# Side-chain replacements in a minibinder for a Serratia bacteriophage protein

The target is a bacteriophage protein from Serratia.

Target sequence: MIISEIPLTPNNQRFRISLGGKVVNMCIQWRGVAGWTLDLTDEAGGAMAYGLPLVPGRDLLGQFRHLGINGMLVVASDVTAEEYPTKDNLGIGSHLYFVEV

Starting binder sequence: MTEKELLEKALEDMADLAEEYGYDADELIEKLKNYENDFTIYDTPGGLFANLQYKDDDGFISFSIFIDKDDPSVVYKYLVIKDKDGELEVEIN

Here is the predicted structure of the unmutated complex.
Amino acid sequence: MIISEIPLTPNNQRFRISLGGKVVNMCIQWRGVAGWTLDLTDEAGGAMAYGLPLVPGRDLLGQFRHLGINGMLVVASDVTAEEYPTKDNLGIGSHLYFVEV
Amino acid sequence: MTEKELLEKALEDMADLAEEYGYDADELIEKLKNYENDFTIYDTPGGLFANLQYKDDDGFISFSIFIDKDDPSVVYKYLVIKDKDGELEVEIN
């Protein structure tokens, strides 16, 4: 099991990243009352998943095994792991991890 | 609110948004209801978050909705529609 942190800041952001050998574009955006969300597109901009909430303690890709990403995306906070990321603590007191088996 | 009630509200709200952009609401609802699409519900401390997605050779649809538990009039919606070539036709958030 390999656990890597995806480095985030408490800002809307878009970047390219390799997840388990698959290169994707990741978009992280603050949605107000709904919290932080994640969009994934392939290298060509093709749709993979949109509007996934950064919910702690579960594999965000659990319903998306068909996308071919060999690993889990997991959110956890420092003080209480189940605490939701806030507008100002993303990447600071709350974190996004990629977990490879 | 039950999972069935949340699905029905999500489909109604998605359809209303899509109609503003010239889409046939009944067609979109049928695609999302009758395909083995990913419908995921997240029960959060602040409310219910749901995500609907559908993809075939003709395009892609994604709709997310959040409903505040303490004030159900507080709602977030995110609709994405892409055509068969991957071109973005609608993005509303």

Every structure and every effect on binding here comes from computational prediction, not measurement.

## Step 1: N to Q at position 51, K to R at position 82

Neither this variant nor the incumbent, for now the starting binder, is predicted to bind better, so the incumbent stays. On the binder's second strand, Q51 keeps the hydrogen bond to the backbone of target Y50 and adds packing on L52. On the fourth, R82 loses lysine's hydrogen bonds to target G45 and Y50. Gain and loss may cancel.

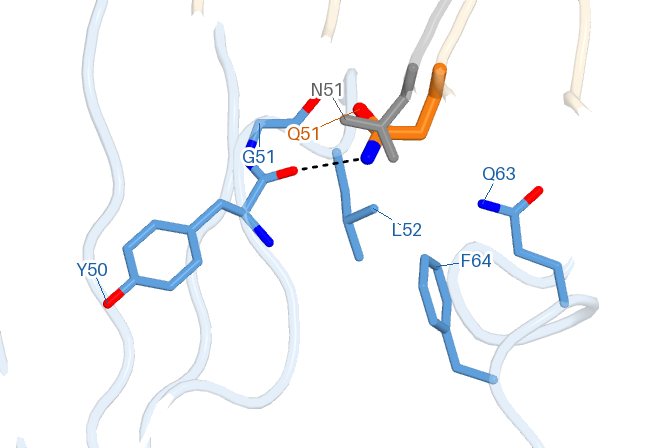
N to Q at position 51 near target Y50 and L52, with the old side chain gray, the new one orange and target residues blue. Here and below, any dashes link polar atoms that lie close in one sampled model; a bond that most other predictions lack is treated as absent in the text.

## Step 2: Y to F at position 42, Q to W at position 53

These replacements are likely neutral for binding and are not kept. On the first strand, F42 packs on target P53, V55 and R58 as tyrosine does, suggesting the hydroxyl is dispensable. On the second, W53 stays against target F64 and trades A49 for H66.

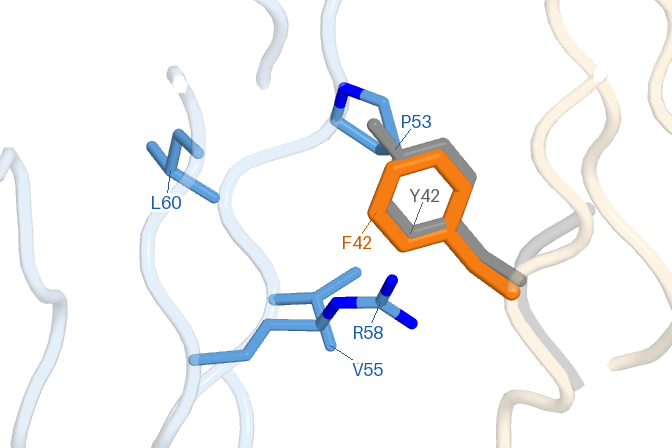
Y to F at position 42, with target P53, V55 and R58.

## Step 3: N to W at position 51, Y to E at position 76

Predicted affinity goes down, and the incumbent stays. W51 keeps its backbone hydrogen bond and adds packing on target L52 and F64. On the fourth strand, E76 gives up tyrosine's hydrogen bond and packing with target R31 and lies against V33 and A34, nonpolar company for a carboxylate. Either replacement could be responsible.

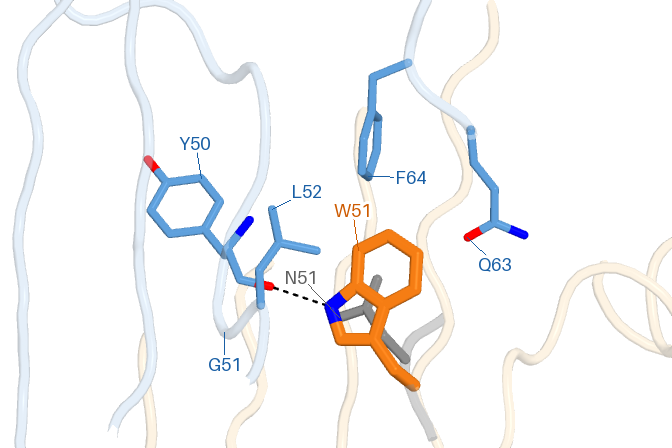
N to W at position 51, with target Y50, L52 and F64.

## Step 4: F to M at position 60, N to Q at position 93

The modelled complex becomes less stable, so both are dropped. On the third strand, M60 still packs on target A47 and Y50, though a flexible chain may fit less well than a flat ring. The binder's last residue goes from grazing target R31 to no steady contact, and binder N51 loses its hydrogen bond to the target's Y50 backbone.

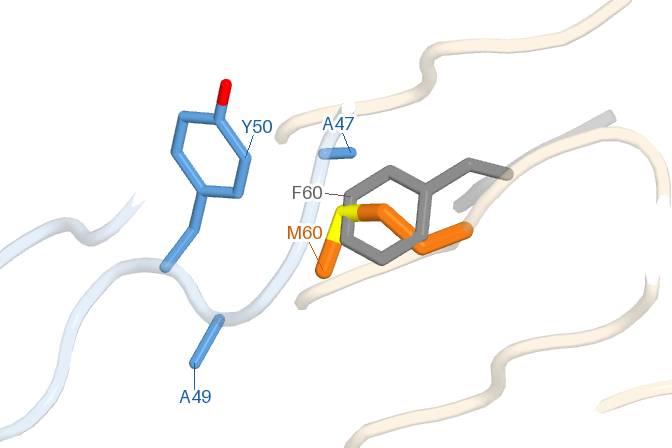
F to M at position 60, with target A47 and Y50.

## Step 5: D to N at position 38, Y to R at position 78

The variant is the better predicted binder and becomes the incumbent. On the fourth strand, Y78 packs on target R31, Y50 and G51 and hydrogen-bonds to D39. R78 instead forms a salt bridge with D39, which may offset the like charge of R31 beside it. In a loop, N38 loses aspartate's contact with target F64, while nearby binder I41 gains a backbone hydrogen bond to target R58. Neither replacement can be credited alone.

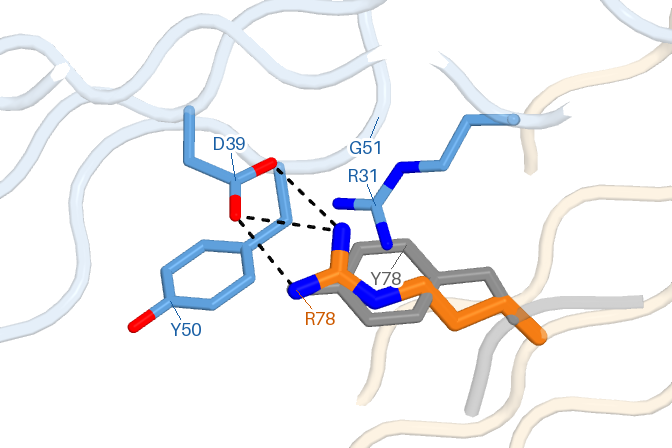
Y to R at position 78, with target R31 and D39.

## Step 6: F to Y at position 66, K to H at position 82

Relative to the new incumbent, this pair is likely neutral and is set aside. On the third strand, Y66 packs on target V33 and A34 just as phenylalanine does. H82 loses the hydrogen bond to target Y50, again suggesting that lysine's bonds contribute little.

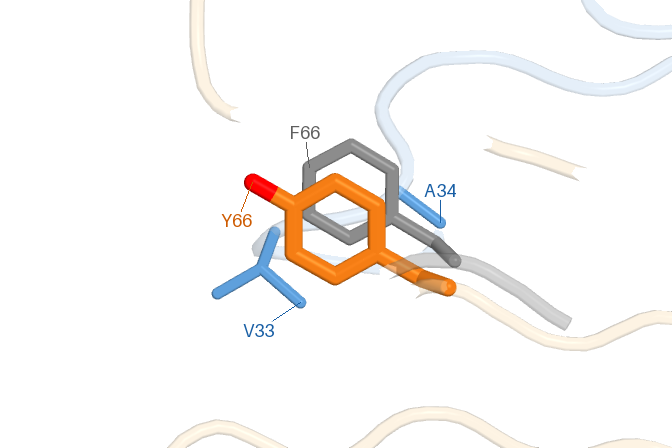
F to Y at position 66, with target V33 and A34.

## Step 7: F to I at position 60, R to E at position 78

Predicted affinity falls sharply, and the incumbent stays. The variant cannot be placed reliably on the target, so there are no new contacts to read. In the old geometry, E78 would face target D39 with a like charge, and I60 would remove the ring lying on target A47 and Y50. Both are plausible causes.

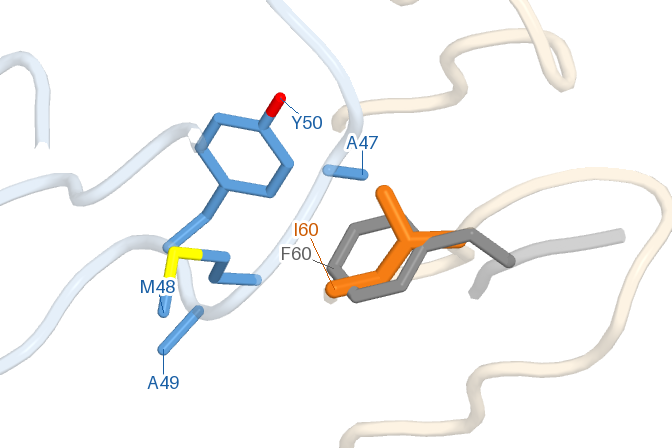
F to I at position 60, with target A47 and Y50.

## Step 8: Y to Q at position 42, F to I at position 66

The complex is expected to be about as stable as before, and neither is kept. Q42 preserves the packing on target P53, V55 and R58 and adds a hydrogen bond to R58. I66 still covers target V33 and A34. Neither position seems to require an aromatic ring.

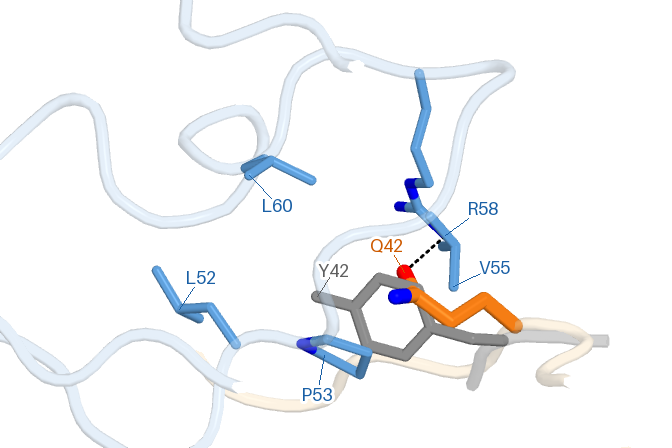
Y to Q at position 42, with target P53, V55 and R58.

## Step 9: Q to Y at position 53, F to E at position 66

Neither design is the better predicted binder, so the incumbent stays. Its Q53 hydrogen-bonds to the backbone of target M48 and Y50, whereas Y53 keeps only the packing on F64. E66 leaves target V33 but packs on A34 and hydrogen-bonds to its backbone, which may compensate for bringing a charge there.

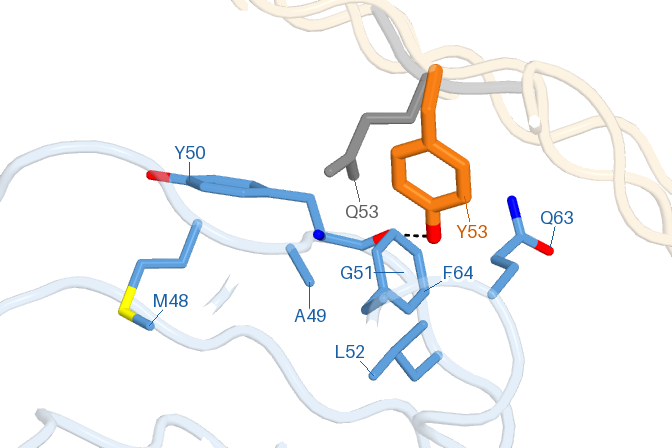
Q to Y at position 53, with target M48, Y50 and F64.

## Step 10: I to L at position 41, R to N at position 78

These replacements are likely detrimental to binding and are discarded. L41 keeps the hydrogen bond to target R58, which uses the binder's backbone. The short N78 loses the salt bridge with target D39 and only brushes R31, making it the likelier cause.

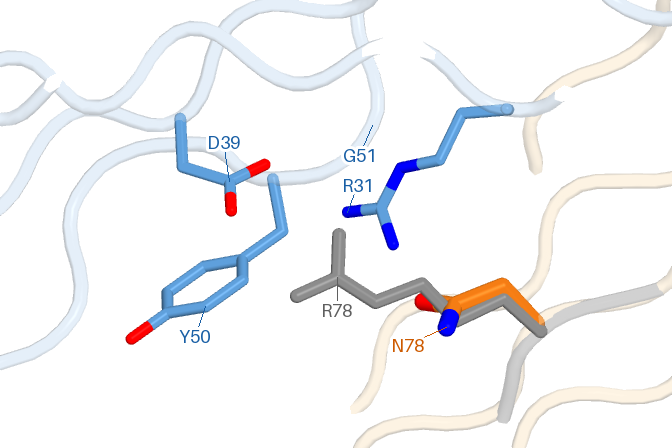
R to N at position 78, with target R31 and D39.

## Step 11: R to Y at position 78, E to D at position 91

Predicted affinity holds steady, and the incumbent stays. The restored Y78 hydrogen-bonds to target R31 and D39 and packs on R31, Y50 and G51. On the fifth strand, D91 preserves glutamate's salt bridge with target R31. Tyrosine and arginine thus look like alternative ways to engage D39, a caution against crediting the gain in step 5 to arginine alone.

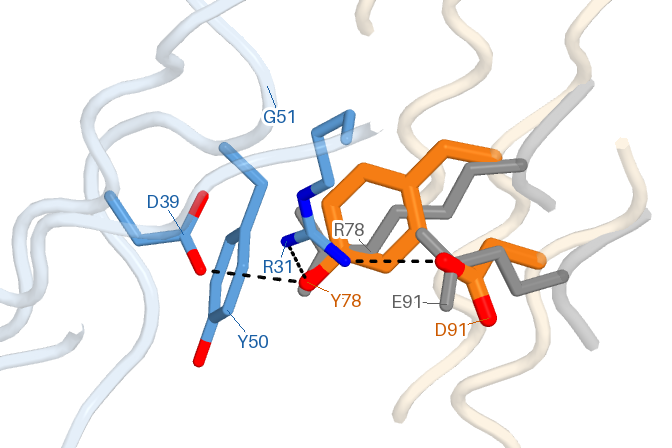
R to Y at position 78 and E to D at position 91, with target R31 and D39.

## Step 12: N to F at position 38, S to I at position 64

The modelled complex is about as stable as before, so neither is carried forward. F38, like asparagine, makes no lasting target contact. On the third strand, I64 packs on target G51, which serine hardly reaches, but the extra contact brings no evident benefit.

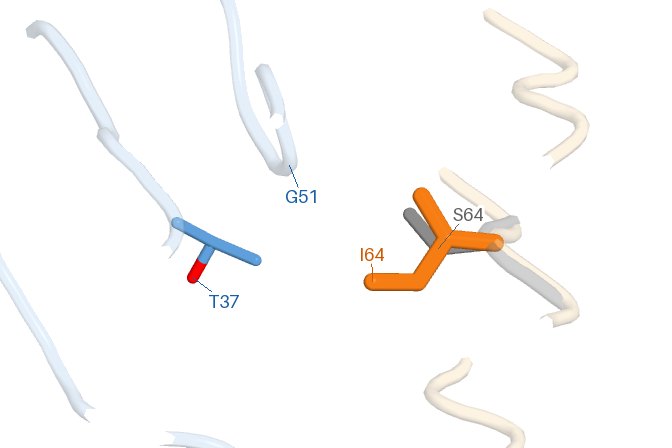
S to I at position 64, with target T37 and G51.

## Step 13: Q to K at position 53, R to Y at position 78

The incumbent is by far the better predicted binder and stays. Y78 again hydrogen-bonds to target D39 and was tolerated in step 11, so suspicion falls on K53. Lysine loses the hydrogen bonds to the target's M48 and Y50 backbone, but so did the tolerated tyrosine in step 9. The cost may instead come from placing a positive charge against target F64 with no acidic partner.

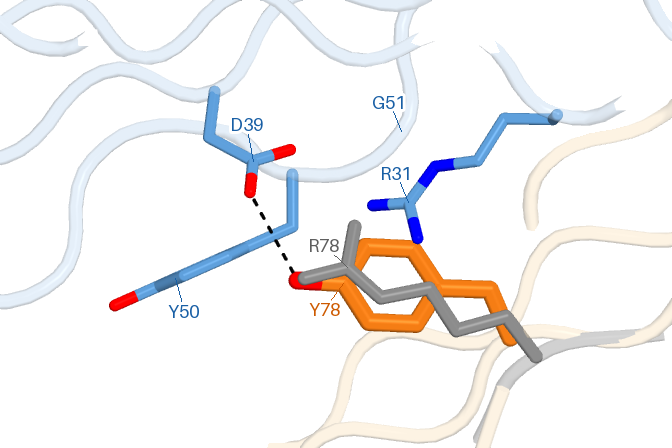
R to Y at position 78, with target R31, D39 and G51.

## Step 14: F to L at position 49, F to L at position 66

This pair is likely beneficial for binding, and the variant becomes the incumbent. On the second strand, L49 keeps target P53 but lets go of A34 and T37, while L66 retains V33 and A34. Binder T44 shifts from target Y84 to P53. Two smaller nonpolar side chains may let the surfaces settle together, though the contacts alone do not explain the gain.

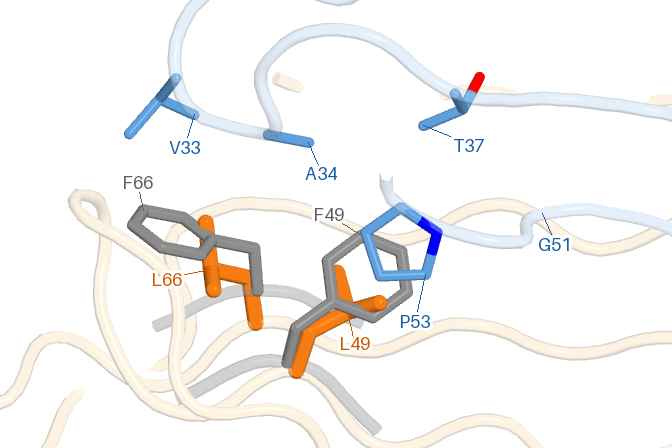
F to L at positions 49 and 66, with target V33, A34, T37 and P53.

## Step 15: Y to E at position 42, N to W at position 51

Predicted affinity drops steeply, and both are rejected. E42 gains a salt bridge with target R58 and touches V55, but leaves P53, as does binder T44. W51 adds packing on target G51, L52 and F64. Uncovering P53 may be costly, or tryptophan, also present in step 3, may be too bulky here.

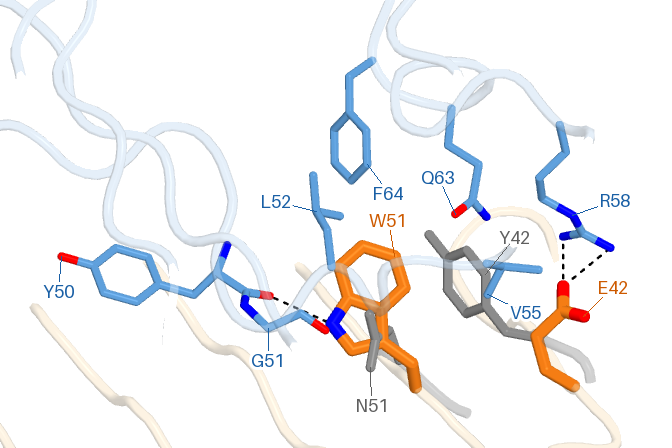
N to W at position 51 and Y to E at position 42, with target G51, L52, V55, R58 and F64.

## Step 16: L to F at position 6, Q to S at position 53

The complex is expected to be about as stable as before, and the incumbent stays. Position 6, in the binder's first helix, has no steady target contact with either residue. S53 gives up glutamine's backbone hydrogen bonds and nearly all its packing on target A49 and F64, suggesting that these are dispensable.

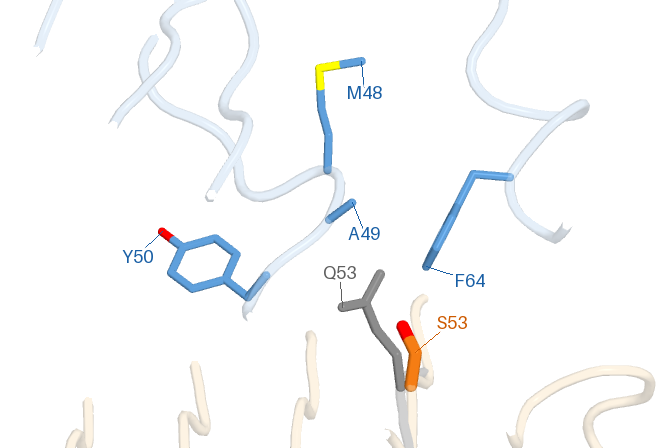
Q to S at position 53, with target M48, A49, Y50 and F64.

## Step 17: P to G at position 45, F to A at position 60

The incumbent is the better predicted binder and stays. G45 exchanges proline's packing on target Y84 for a backbone hydrogen bond and probably loosens its loop. A60 loses target Y50 and scarcely reaches A47. Losing the ring is a plausible cause, though the loop may contribute.

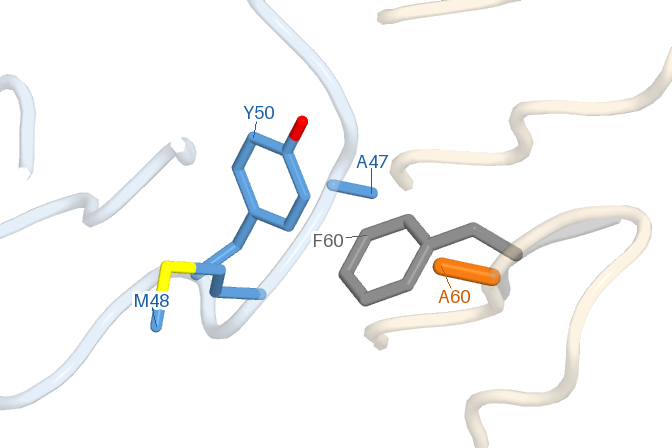
F to A at position 60, with target A47 and Y50.

## The final design

The best design overall comes from step 14 and is predicted to bind far better than the start. It carries D to N at position 38, Y to R at position 78, and F to L at positions 49 and 66.

Final binder sequence: MTEKELLEKALEDMADLAEEYGYDADELIEKLKNYENNFTIYDTPGGLLANLQYKDDDGFISFSILIDKDDPSVVYKRLVIKDKDGELEVEIN

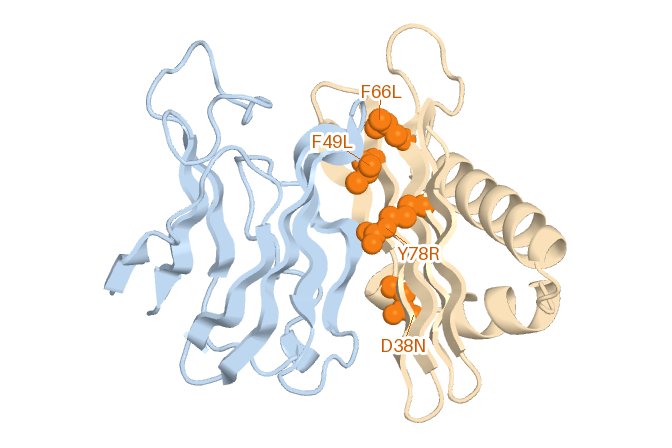
The whole final complex, with the target pale blue, the binder pale orange and side chains that differ from the start as orange spheres.

## What this target wants from a binder

Because every step changes two residues, preferences at single positions are inferences. The predictions favor a binder sheet that hydrogen-bonds to the target's backbone from A47 to G51, through binder N51, Q53 and K55, with packing on either side.

At binder position 78 they favor arginine or tyrosine, long enough to engage target D39, with an acidic residue at 91 pairing with target R31. They favor phenylalanine at 60 against target A47 and Y50, since every variant without it fares worse. Position 42 does well with an uncharged side chain on target P53, and leucines at 49 and 66 together suit P53, V33 and A34. Position 66 is otherwise permissive, as are 82 and, among the uncharged residues tried, 53.

The predictions argue against glutamate or asparagine at 78, lysine at 53 and tryptophan at 51, and less clearly against glutamate at 42 or 76 and glycine at 45. Added contacts, even a salt bridge, do not by themselves ensure better predicted binding.